The target was the archaeal bifunctional protein FolD.

Target sequence: MTAKEINGRKIASELKIKIAKEVEGLKSKYKKTPKITTIIIGNDSSSELYLRLRDKACNEVGIISNHLEFKEDITEKKVLENISNLNNDKNVHGILIQLPLPAHLSQTKLINAIDSRKDVEGLHPYNIGKTLNGDEYIVPITPLSVLTILEHEKTELKGKNVVIINHSNHVGKPLAALMLNRNATVTICHVFTKDLKKHTMTADVLISATGINKLINSDFIKNGATIIDVGIINTKDGICGDVDYKSTIIKAGKITPVPGGVGPVTVACSLINMIKTFKNCVDENE

Starting minibinder: MDFLKEIKKLLKQVSKAIKNGDSKKVLKLLGRANKLEKRAEKEIDDREEYNQFESYLYVLLLRVQLYFKFYASDEFRRRRRRRRR

All structures and outcomes here came from predictions, and none was measured in an experiment.

The first variant made two mutations in the binder, Leu30→Ile and Tyr58→Phe, and predicted affinity stayed about level. On helix 2, Ile30 kept the leucine's contacts with target Ser46 and Tyr50 and added Leu49. On helix 3, Phe58 still lay against target Pro264 and Val267 and also reached Gly263. These conservative swaps seemed to preserve the packing without improving it, so the starting design remained the running best.

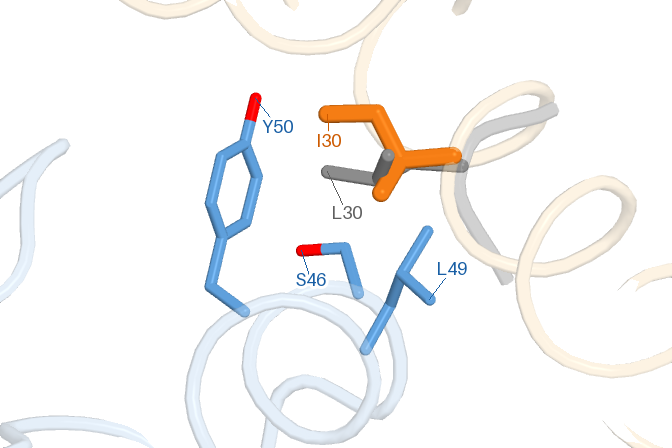
Leu30→Ile beside target Ser46, Leu49 and Tyr50, with the old side chain gray, the new one orange and target residues blue. Dashes in these pictures mark polar contacts in a single prediction; some don't hold up in repeat predictions, and the text doesn't count them.

Leu27→Tyr, Glu37→Ala and Ser55→Asn together also made no real difference to predicted binding. Tyr27 stayed on target Pro100 but left Ser46, and Ala37 gave up a salt bridge to target Arg52. Asn55 hydrogen-bonded to target Arg9 as the serine had, while binder Asn51 and Glu54 picked up polar contacts with that arginine. Gains on helix 3 may have offset losses on helix 2. None of these mutations was kept.

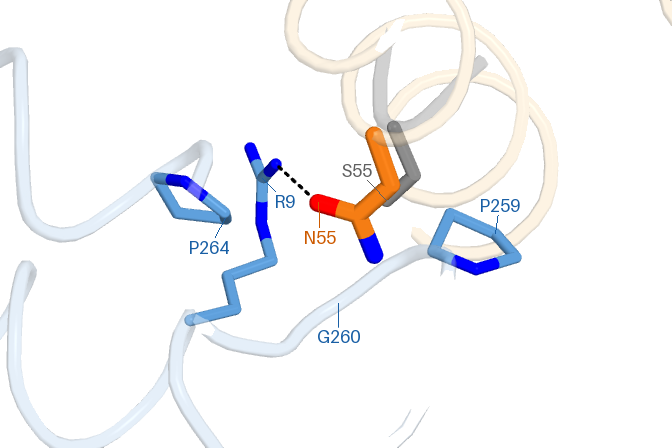
Ser55→Asn with target Arg9, Pro259, Gly260 and Pro264.

With Ser55→Asp and Arg63→Lys, both on helix 3, the binder was predicted to bind more tightly. Asp55 turned the serine's hydrogen bond with target Arg9 into a salt bridge and rested against Pro259. Lys63 only grazed target Ile232, whose backbone the arginine had hydrogen-bonded. The new charge pair looked like the likelier source of the gain, though neither mutation was tested alone. Both went into the running best.

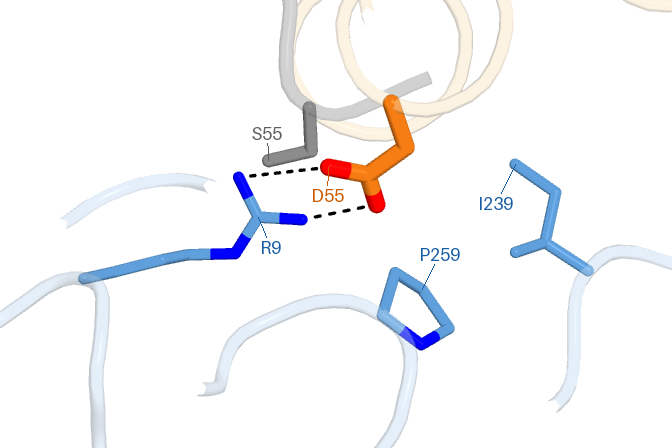
Ser55→Asp with target Arg9, Ile239 and Pro259.

Gln65→His, further along helix 3, raised predicted affinity again and was carried forward. Both residues made a backbone-mediated hydrogen bond with target Tyr50, so the contacts at this position did not explain the gain. Binder Phe68 did acquire a backbone hydrogen bond with target Gln107, which suggested that the compact ring let this stretch of helix settle differently.

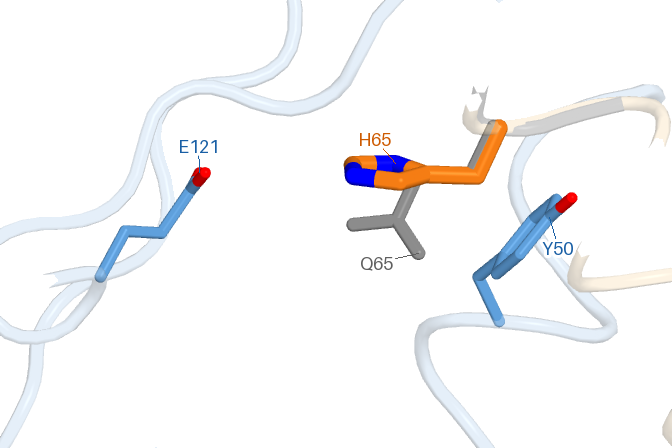
Gln65→His beside target Tyr50 and Glu121.

Next came Asn51→Ser with Phe70→Trp, and predicted affinity fell sharply. Position 51 only brushed target Arg9 before and after. Phe70 had rested against target His170, whereas the tryptophan found no stable partner, and binder Phe68 and Lys69 lost their respective contacts with target Gln107 and Leu123. The larger indole may have fitted poorly at this end of helix 3, although the serine could not be ruled out. The pair was dropped.

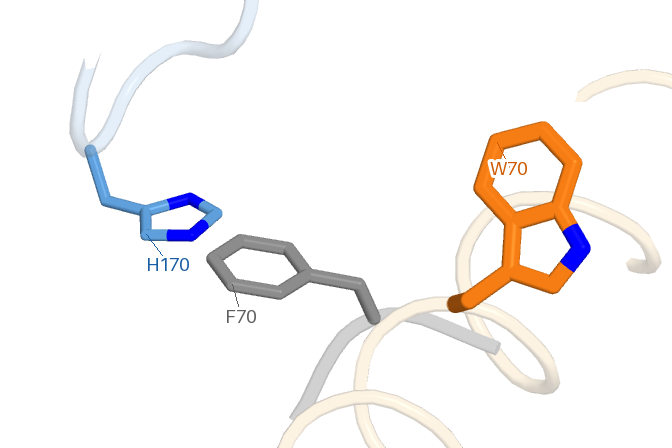
Phe70→Trp next to target His170.

Val59→Leu, in the middle of helix 3, was expected to hurt binding. The leucine kept the valine's contacts with target Ile232 and Ile239 and added Pro259. Around it, however, helix 1 rearranged its contacts and binder Tyr56 lost its hold on target Gly238 and the Ile239 backbone. Perhaps the longer side chain crowded a loop that valine already fitted, so touching more of the target brought no benefit. Val59 stayed.

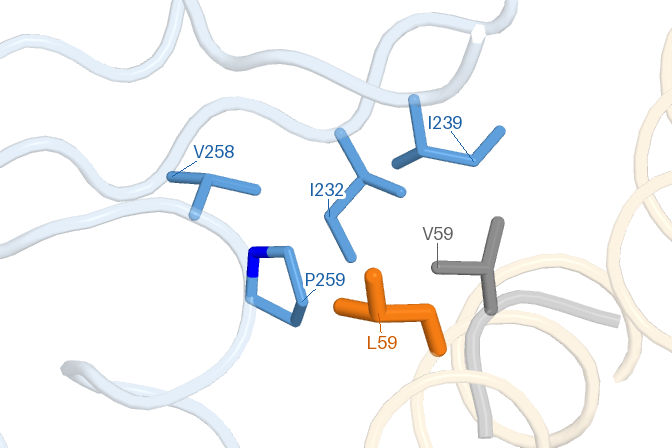
Val59→Leu among target Ile232, Ile239, Val258 and Pro259.

A variant carrying Asp55→Glu and Lys69→Glu was predicted to bind much more weakly and was discarded. Glu55 preserved the salt bridge to target Arg9. Lys69, though, had paired with target Glu121, lain against Leu99 and Leu123, and made a backbone hydrogen bond with Gln107. Glu69 traded all of that for contact with target His170, and the binder shifted on the target. Putting an acid near Glu121 was the most plausible cause, with the caveat that both positions changed at once.

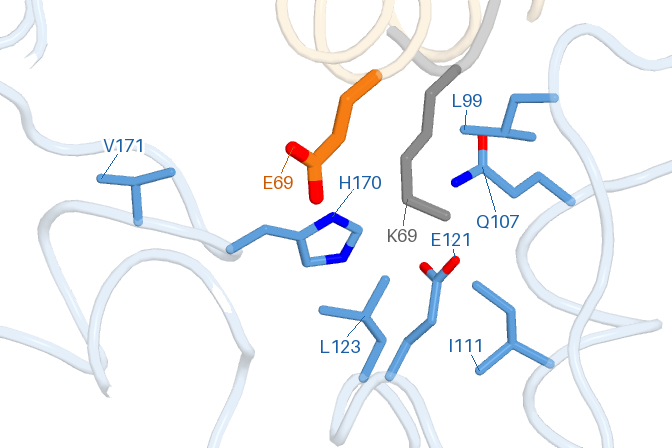
Lys69→Glu with target Leu99, Gln107, Glu121, Leu123 and His170.

Leu11→Gln, on helix 1, lowered predicted affinity. The leucine had touched target Asn234, and the glutamine reached both Asn234 and Ile239, while binder Tyr56 lost its hydrogen bond to the Ile239 backbone. A polar amide costs energy to pull out of water, and this one made no hydrogen bond to the target in return, which may explain the result. The running best kept its leucine.

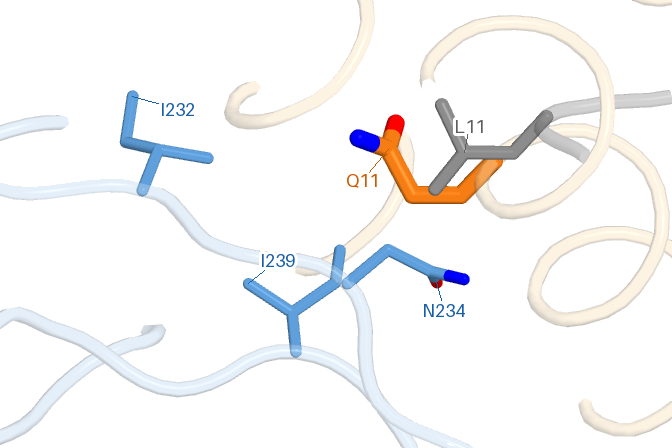
Leu11→Gln near target Ile232, Asn234 and Ile239.

The combination of Glu41→Gln, Asn51→Phe and Tyr56→Arg was expected to hurt as well. Neutralizing Glu41 removed its salt bridge with target Lys56, and Phe51 made no lasting contact. Binder Arg56 still leaned on target Ile239 but lacked the tyrosine's contact with Gly238 and its hydrogen bond to the Ile239 backbone. The lost charge pair could have mattered, but the three effects could not be separated, and none of the mutations was retained.

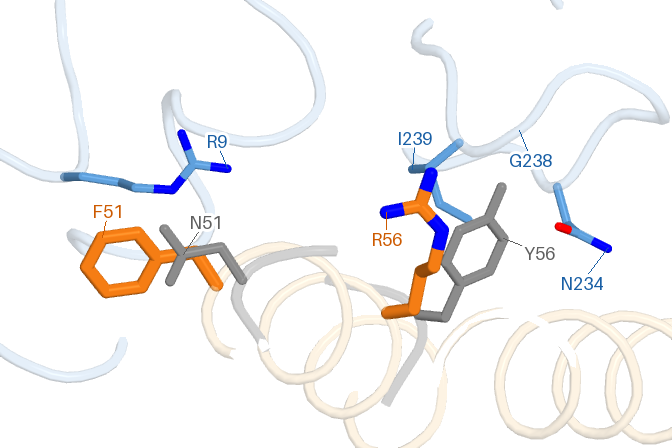
Tyr56→Arg and Asn51→Phe with target Arg9, Asn234, Gly238 and Ile239.

Tyr56→Asn alone left predicted affinity essentially unchanged, and the running best stood. The asparagine stayed against target Ile239 without the hydrogen bond to its backbone or the Gly238 contact. Meanwhile binder Glu75, on helix 4, gained contacts with target Ser106 and Thr108. Either those compensated or the tyrosine's hydrogen bond was worth little, which cautioned against blaming earlier declines on that bond alone.

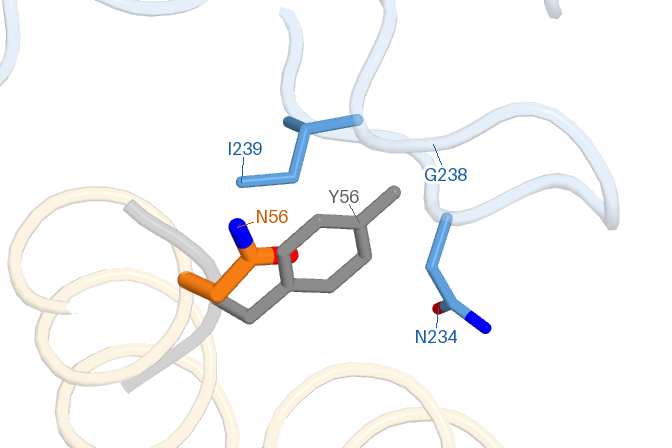
Tyr56→Asn beside target Asn234, Gly238 and Ile239.

When Asn51→Asp was paired with Phe68→Tyr, predicted affinity dropped steeply. Asp51 moved into contact with target Arg9, making a backbone hydrogen bond but no salt bridge. Tyr68 still covered target Leu99 and Pro100, but the backbone hydrogen bond with Gln107 disappeared. A hydroxyl may have been unwelcome on that nonpolar patch, though these modest changes did not fully account for so large a loss. Both mutations were left behind.

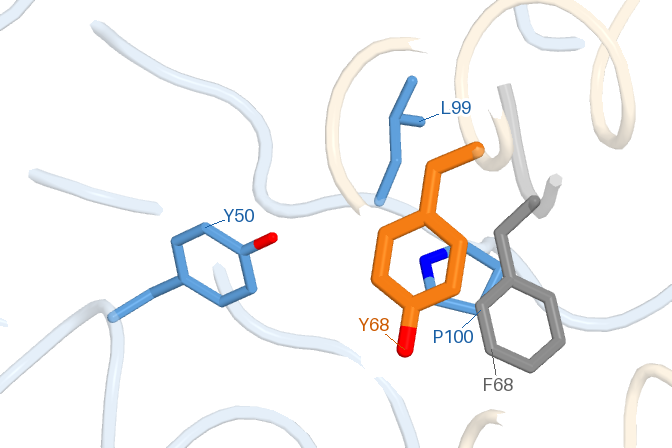
Phe68→Tyr with target Tyr50, Leu99 and Pro100.

Asn51→Arg, Asp55→Arg and Phe68→His gave a variant predicted to bind far more weakly. It could not be placed reliably on the target, so there were no new contacts to interpret. From the old ones, a reasonable inference was that two arginines near target Arg9 replaced a salt bridge with repulsion, while histidine offered target Leu99 and Pro100 a more polar ring. The running best was unchanged.

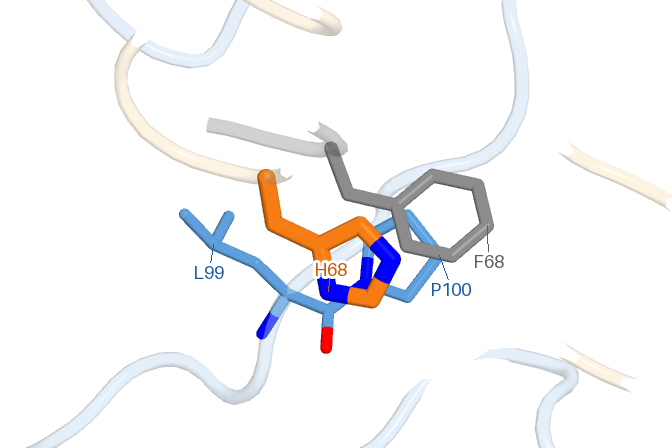
Phe68→His with target Leu99 and Pro100.

With Leu11→Phe, Asn51→Gly and Tyr58→Ile, predicted affinity rose. Where Leu11 had touched only target Asn234, the phenyl ring spread across Ile232, Ile233, Asn234 and Ile239. Tyr58 had been making only a glancing contact with target Leu53, whereas Ile58 sat against Gly263 and Val267. Gly51 formed a backbone hydrogen bond with target Arg9, and the binder's Glu48 gained a salt bridge to the same residue. Better hydrophobic packing and closer engagement of Arg9 could each have contributed. All three mutations entered the running best.

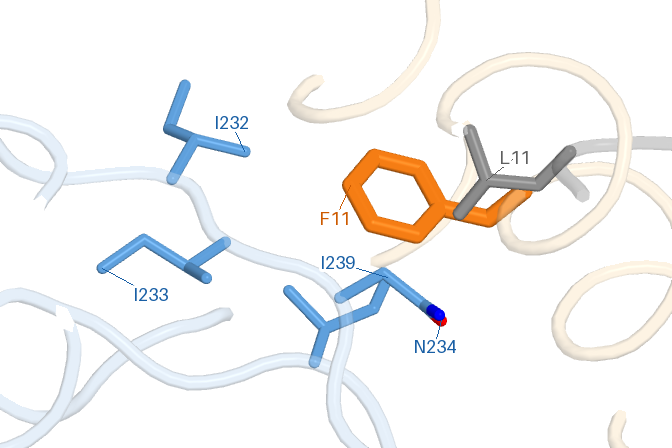
Leu11→Phe against target Ile232, Ile233, Asn234 and Ile239.

Gly31→Lys, on helix 2, had little effect on predicted binding. The glycine had made no consistent contact, and the lysine reached target Ser45 and Ser46 without forming a hydrogen bond or salt bridge. A flexible chain lying on small polar residues probably had little to offer, and it was not adopted.

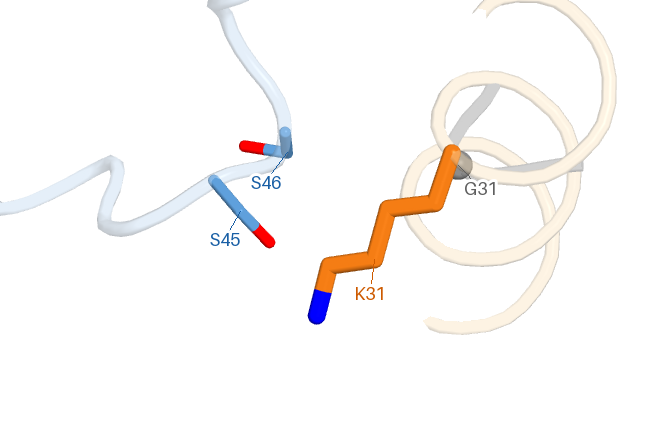
Gly31→Lys beside target Ser45 and Ser46.

Ile58→Tyr, His65→Phe and Arg79→Ser together were expected to weaken binding. The restored Tyr58 touched target Val267 but not Gly263. Phe65 kept the backbone hydrogen bond with target Tyr50 and pressed against Leu99 and Glu121, while binder Lys69 lost contact with target Leu123. On helix 4, Ser79 gave up only a faint contact with target Thr108. A poorer fit at 58 or a nonpolar ring beside the Lys69 salt bridge might have been responsible, and the variant was set aside.

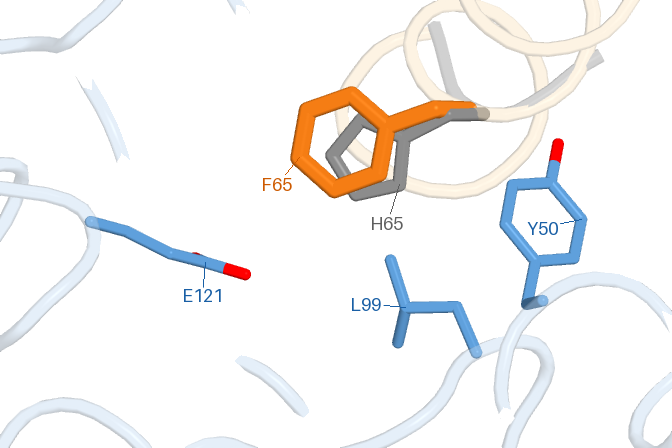
His65→Phe with target Tyr50, Leu99 and Glu121.

The best design overall carried Leu11→Phe, Asn51→Gly, Ser55→Asp, Tyr58→Ile, Arg63→Lys and Gln65→His. It had a confidently modelled interface and was predicted to bind far more tightly than the starting design.

Final sequence: MDFLKEIKKLFKQVSKAIKNGDSKKVLKLLGRANKLEKRAEKEIDDREEYGQFEDYLIVLLLKVHLYFKFYASDEFRRRRRRRRR

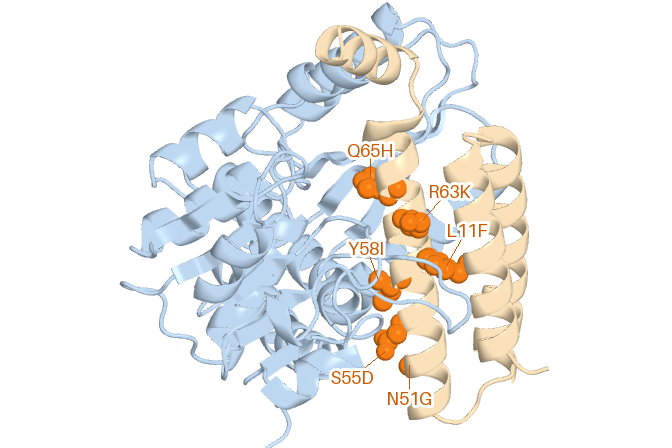
The final complex, with the target pale blue, the binder pale orange and the side chains that differ from the start shown as orange spheres.

Taken together, the predictions favored an interface carried by binder helix 3, with a charge pair toward each end: an acid at 55 facing target Arg9, and lysine at 69 facing target Glu121. Between them they favored aliphatic side chains, with Leu57 and Leu61 on the target helix around Leu49, Ile58 on Gly263 and Val267, and Val59 and Leu62 on the Ile232 loop. Histidine was preferred to glutamine at 65, the only gain traced to a single mutation, and phenylalanines at 68 and 70 covered target Leu99, Pro100 and His170. Helix 1 did best with a large hydrophobic residue at 11, while helix 2 supplied Glu37, Lys38 and Glu41 to pair with target Arg52, Glu48 and Lys56, respectively. Binder positions 31 and 56 each tolerated a substitution.

The predictions argued directly against glutamine at 11 and leucine at 59. On the less certain evidence of combined mutations, they also disfavored reversing the charge at 55 or 69 and replacing the phenylalanines at 68 and 70 with larger or more polar rings.